User: The target is a DUF1905 domain-containing protein.

Target sequence: MEFVVKVHKLGINPCVDVPERIVNALLRDAKKQSGPVQVKGTLDGAAFETSVVKYSGGWRLYLNTQMRKDAGVDVGDTVHFTLQYDPVPRVRVPPMPETLRVALAKNKYAKERWHLQPRSRRKEILAYLNSLKTKESLERNVCKIIKMLVK

Starting binder: QSEAAYSAETIAQVRDAQRRVDELERTGRASSEEIDFLKAILRNLEGEPVIYQKEVDDLLSQLDALQ

Model: All structures and outcomes here are computed predictions, untested by experiment.

User: What does A40→G + P49→A do to the binder?

Model: Originally, A40 grazes target V53 and Y62, and P49 grazes target H115. The variant is predicted to diminish binding sharply. No reliable pose emerges, perhaps because glycine loosens helix 2 while losing proline frees the following loop.

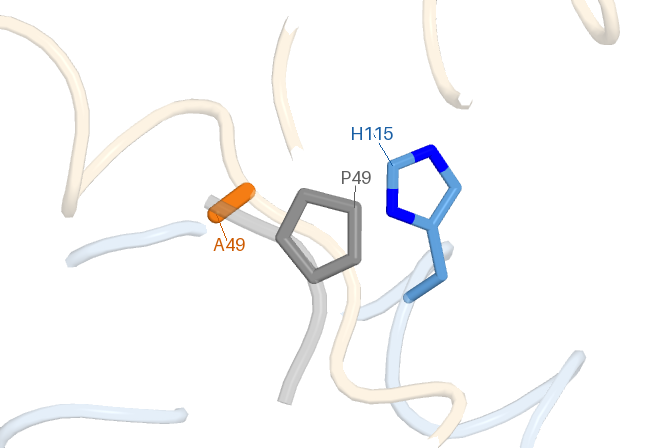
Binder P49→A beside target H115, with the old side chain gray, the new one orange and target residues blue. The close-ups each come from a single predicted structure, whose polar contacts are dashed; only those that persist from model to model count as bonds in the text.

User: What about I41→F + P49→H?

Model: I41, in helix 2, rests against target N13 and Y62, while P49 skims target H115. Predicted affinity is lower than for the start. Both replacements keep those neighbors, but binder Q13 loses its hydrogen bonds to the target, suggesting that the larger ring at 41 disturbs the patch they share.

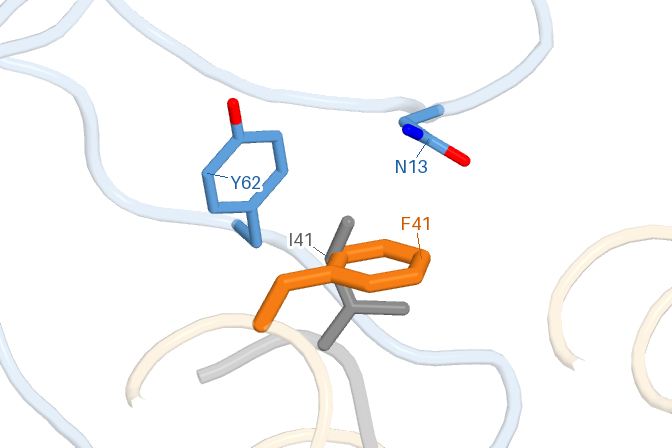
Binder I41→F with target N13 and Y62.

User: And E33→W + F37→W?

Model: In helix 2, E33 lies against target K54 and Y55, and F37 nestles among target L10, N13, C15, V53, Y55 and R60. This brings a large predicted loss. The binder cannot be placed confidently; the tryptophans may be too bulky for this surface.

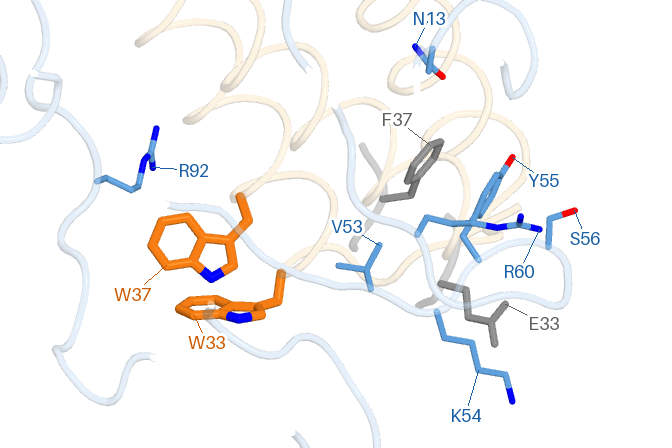
Binder E33→W + F37→W, overlaid on the earlier pose, with target V53, K54, Y55 and R60.

User: How does R20→D + I51→A fare?

Model: R20, in helix 1, hydrogen-bonds to target N13 and Y55, and loop residue I51 brushes target K111. Predicted affinity is much lower. Neither replacement holds a contact, the pose shifts, and binder Q13 loses its bonds to target I12 and N13. Aspartate probably lacks the reach and donor groups to replace arginine.

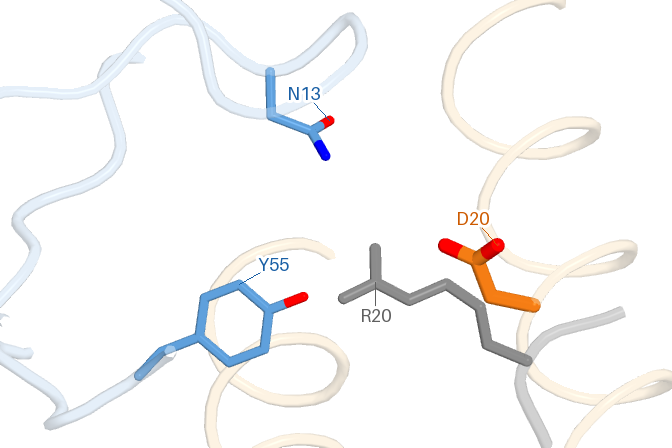
Binder R20→D with target N13 and Y55.

User: What happens with Q13→E + S61→A?

Model: Q13, in helix 1, leans on target I12 and Y62 and hydrogen-bonds to target N13, Y62 and the I12 backbone. S61, in helix 3, grazes target R92. The pair is predicted to boost binding, and both mutations carry forward in the best design so far.

E13 keeps those contacts except the backbone bond, and A61 has no stable partner. Binder E3 gains a salt bridge to target K69 and a hydrogen bond to H115, and binder T10 bonds to target T65, although contacts with target R60 and R122 lapse. Helix 1 may sit better, but neither mutation can be credited alone.

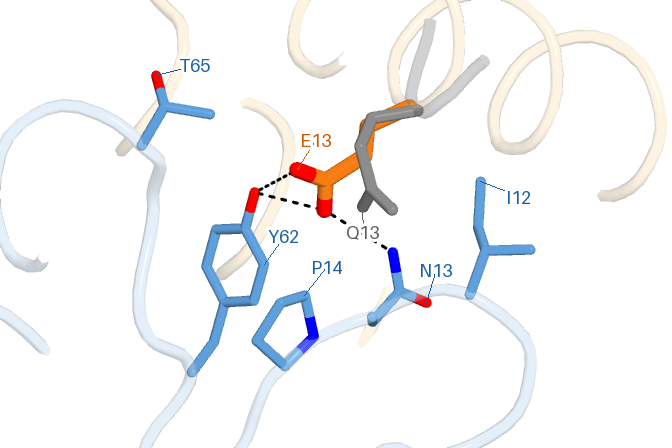
Binder Q13→E with target I12, N13 and Y62.

User: On that background, what does K54→F + D64→S do?

Model: Neither helix 3 residue has a lasting target contact beforehand. The result is a predicted loss. F54 reaches target T65, but binder E3 and E48 lose hydrogen bonds to target H115, so the added packing may come at the expense of fit elsewhere.

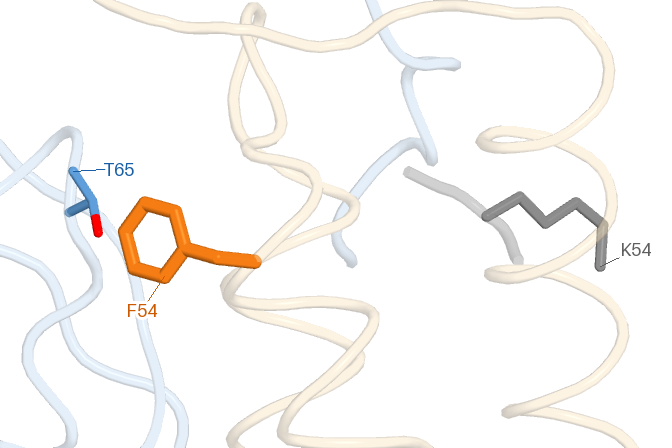
Binder K54→F near target T65, with the old binder overlaid on the new pose.

User: And D57→F + D64→S?

Model: D57, in helix 3, forms a salt bridge with target R92, while D64 has no regular partner. Predicted affinity is lower. F57 trades the bridge for packing against target P95, and hydrogen bonds to target H115 and R119 disappear. Losing the charge pair may matter, though D64→S, shared with the previous variant, could contribute to both results.

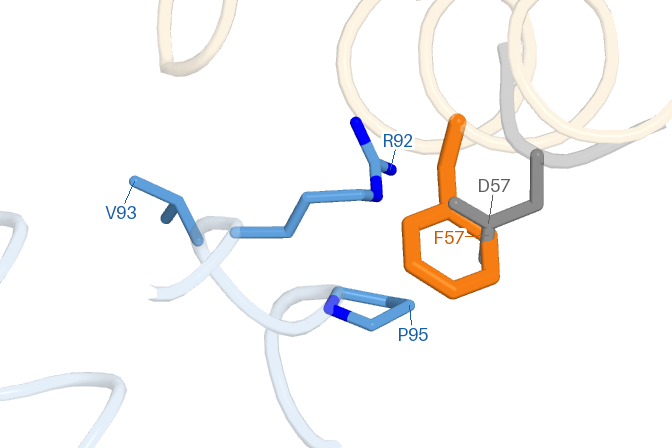
Binder D57→F with target R92, V93 and P95.

User: What about N44→G + D58→E?

Model: N44, in helix 2, sits against target Y62 and N64, hydrogen-bonds to target T50, and bonds through its backbone to N64. D58, in helix 3, holds no contact. This gives a predicted gain, so both mutations join the best design so far.

G44 retains only the backbone bond, and E58 remains unengaged. Binder E3 loses its bond to target H115, and binder E9 approaches the like-charged target D74. These contacts do not explain the improvement. Glycine might relieve crowding at the helix end, but its effect is not isolated.

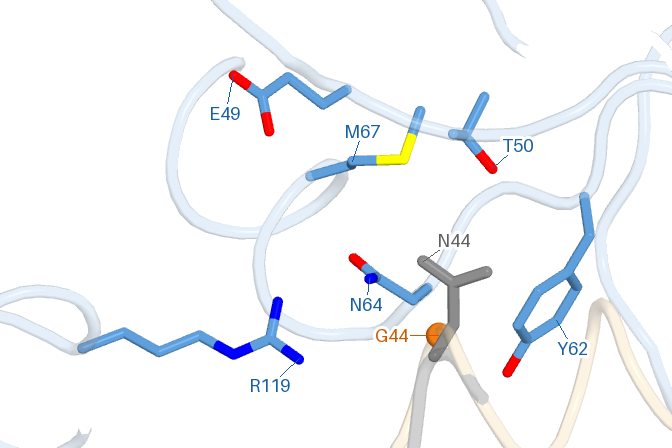
Binder N44→G with target T50, Y62 and N64.

User: How does P49→E + V50→A compare with that design?

Model: In the loop, P49 now rests on target H115, while V50 has no persistent contact. The variant is predicted to diminish binding. Neither new residue engages the target, and the loop may miss proline's packing or rigidity.

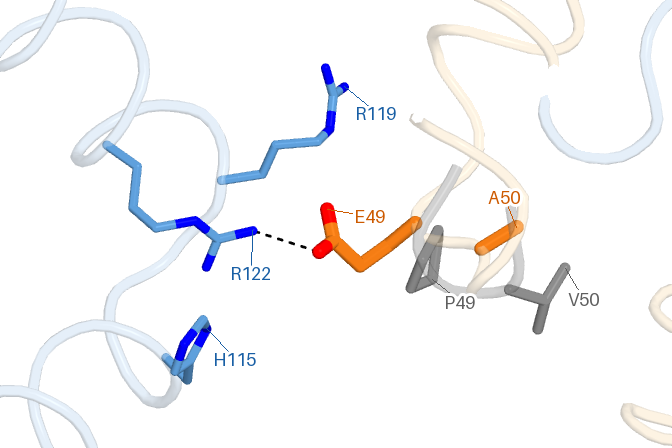
Binder P49→E + V50→A with target H115, R119 and R122.

User: What does E9→M + E46→K do?

Model: E9, in helix 1, pairs with target R68 near D74. Loop residue E46 lies against target R92 and V93, with a salt bridge to R92 and a backbone hydrogen bond to target R119. Predicted affinity is far lower. Both positions lose their contacts and the binder docks differently, plausibly because the salt bridges are gone and lysine is repelled by the target's arginines.

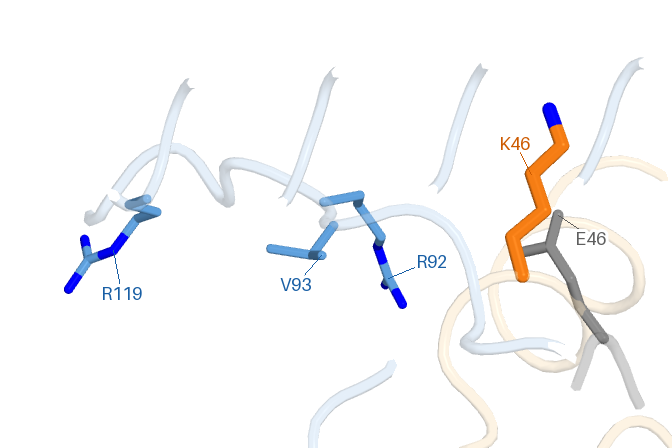
Binder E46→K with target R92, V93 and R119.

User: And A40→D + L60→F?

Model: A40 lightly contacts target V53 and Y62, and L60, in helix 3, just reaches target R92. A large predicted loss follows. D40 presses against V53 and F60 against R92, but the pose shifts, breaking polar links to target T65, K69 and D74. A carboxylate is probably costly beside hydrophobic valine.

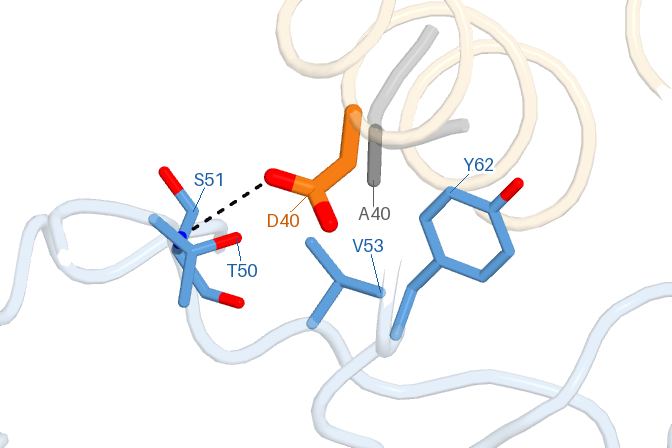
Binder A40→D with target T50, S51, V53 and Y62.

User: What happens with A12→D + E33→Y?

Model: A12, in helix 1, brushes target I12, and E33 lies along target K54 and Y55. The pair is predicted to diminish binding greatly. With no dependable pose, the cause is uncertain: it could be the charge added near I12 or the charge removed near K54.

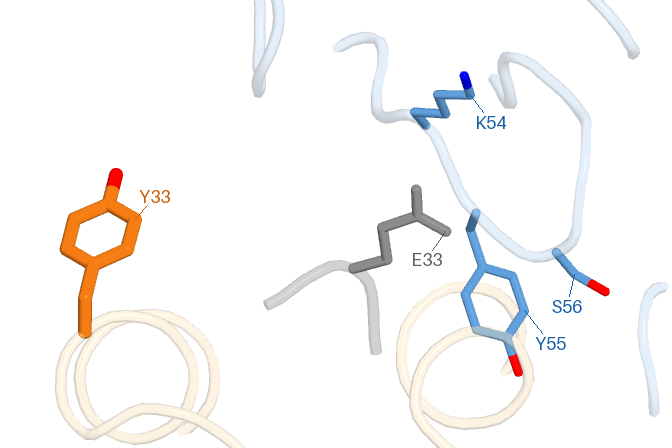
Binder E33→Y, overlaid on the earlier pose, with target K54, Y55 and S56.

User: How about E13→D + E33→G?

Model: E13 contacts target I12 and hydrogen-bonds to target N13 and Y62, while E33 meets target K54 and Y55. Predicted affinity is much lower, and the binder's placement becomes uncertain. Aspartate may be too short for those bonds, while glycine removes packing and may destabilize helix 2.

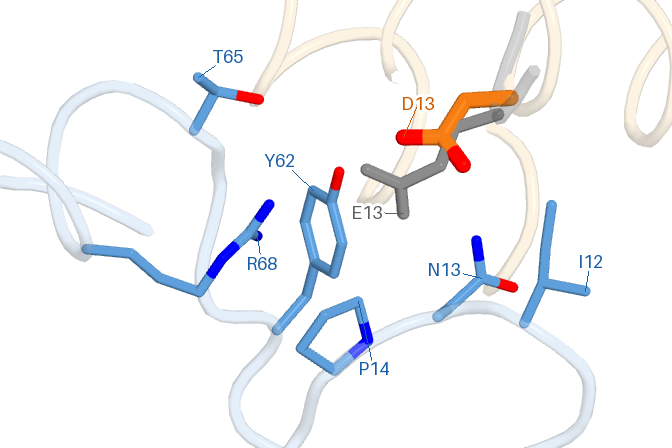
Binder E13→D, overlaid on the earlier pose, with target I12, N13 and Y62.

User: What does G47→P + L60→K do?

Model: Loop residue G47 skims target V93 and R122, and L60 skims target R92. The predicted loss is large. Neither replacement keeps a contact, and binder Q1 and E3 lose their links to target D74 and K69. Proline may distort the loop, and lysine may repel R92.

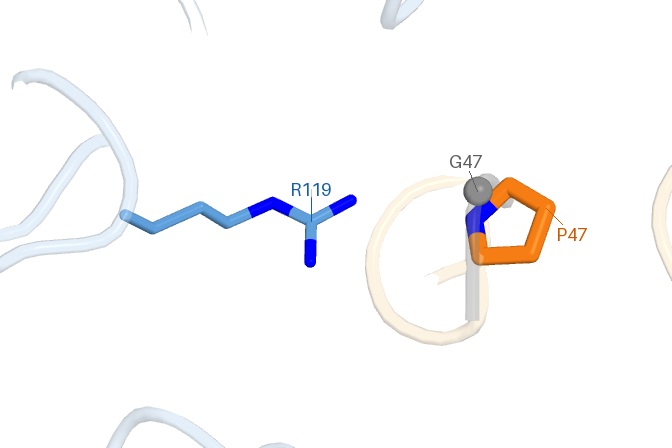
Binder G47→P near target R119, with the old binder overlaid on the new pose.

User: And E13→W + D16→Y?

Model: Both helix 1 residues rest on target I12, and E13 also bonds to target N13 and Y62. This variant is predicted to diminish binding strongly. W13 lies against target N13, P14 and N64, and Y16 stays on I12, but E13's hydrogen bonds vanish, as do those from binder T10 to target T65 and binder R20 to target N13. Aromatic packing seems a poor substitute for this polar network.

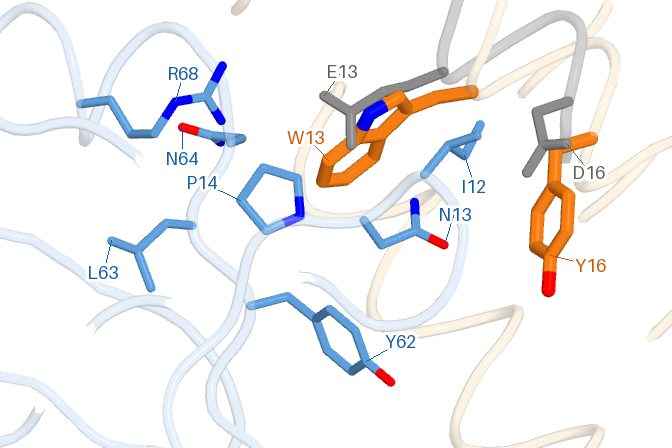
Binder E13→W + D16→Y with target I12, N13, P14, Y62 and N64.

User: How does E13→V + E46→V fare?

Model: E13 hydrogen-bonds to target N13 and Y62, and E46 engages target R92, V93 and R119. Predicted affinity is far lower. V13 only grazes its neighbors, and V46 touches R92 without a salt bridge. Valine probably lacks the necessary length and polarity.

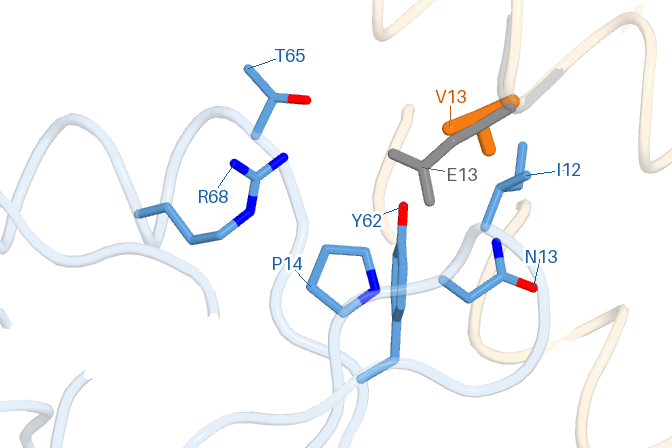
Binder E13→V with target I12, N13 and Y62.

User: What about Y6→M + E33→K?

Model: Y6, in helix 1, lies across target T65 and K69, and E33 adjoins target K54 and Y55. There is a large predicted loss, with no trustworthy pose. Methionine may cover the surface less well than a ring, and lysine may repel K54.

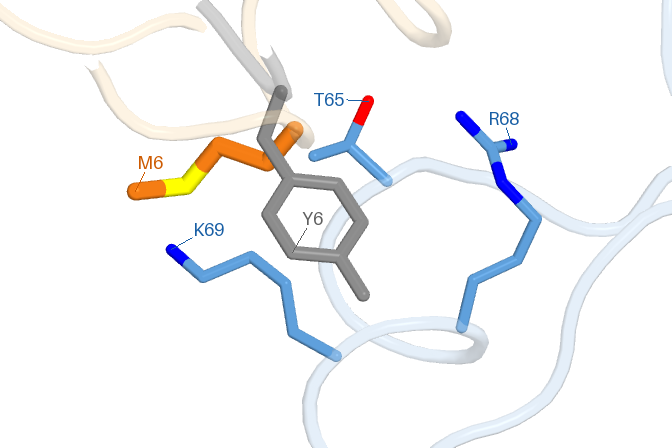
Binder Y6→M, overlaid on the earlier pose, with target T65, R68 and K69.

User: And A40→P + E48→L?

Model: A40 makes glancing contact with target V53 and Y62, as loop residue E48 does with target T65 and Q66. Together the mutations are predicted to diminish binding severely. No clear pose emerges, possibly because proline disrupts helix 2.

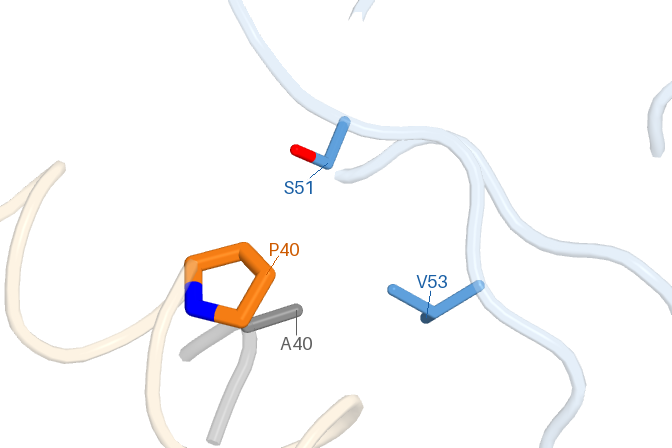
Binder A40→P with target S51 and V53.

User: Which design is best overall?

Model: The one carrying Q13→E + N44→G + D58→E + S61→A, which has a confidently modelled interface and much higher predicted affinity than the start.

Final binder: QSEAAYSAETIAEVRDAQRRVDELERTGRASSEEIDFLKAILRGLEGEPVIYQKEVDELLAQLDALQ

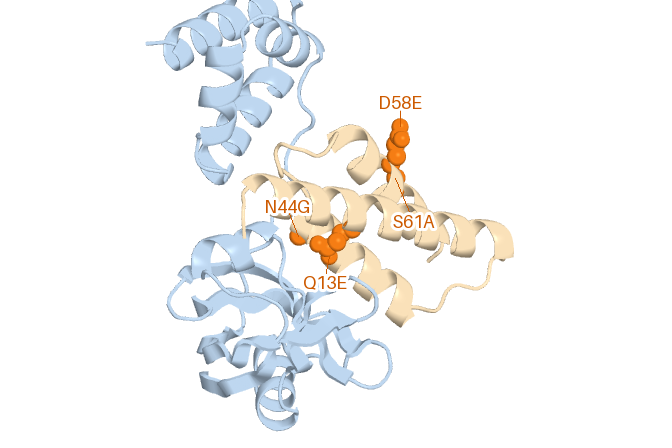
The final complex, with the target pale blue, the binder pale orange and side chains that differ from the start as orange spheres.

User: What does this target want from a binder?

Model: The predictions favor a hydrophobic center on helix 2, with F37 against target L10, C15, V53 and Y55, I41 against target N13 and Y62, and small residues at 40 and 44. Beside it, long polar side chains supply hydrogen bonds: binder E13 to target N13 and Y62, and binder R20 to target N13 and Y55. Binder Y6 and T10 hold target T65, and binder P49 rests on target H115.

Around the edge, they favor acids facing the target's basic residues. Binder E3 pairs with target K69, E9 with target R68, and E46 and D57 with target R92, while E33 sits beside target K54.

Since every mutation comes paired, the warnings for single positions are inferences. The predictions disfavor removing or reversing those charges, shortening binder residues 13 or 20, crowding the center with larger aromatics, putting glycine, aspartate or proline at 40, and replacing the loop's G47 or P49.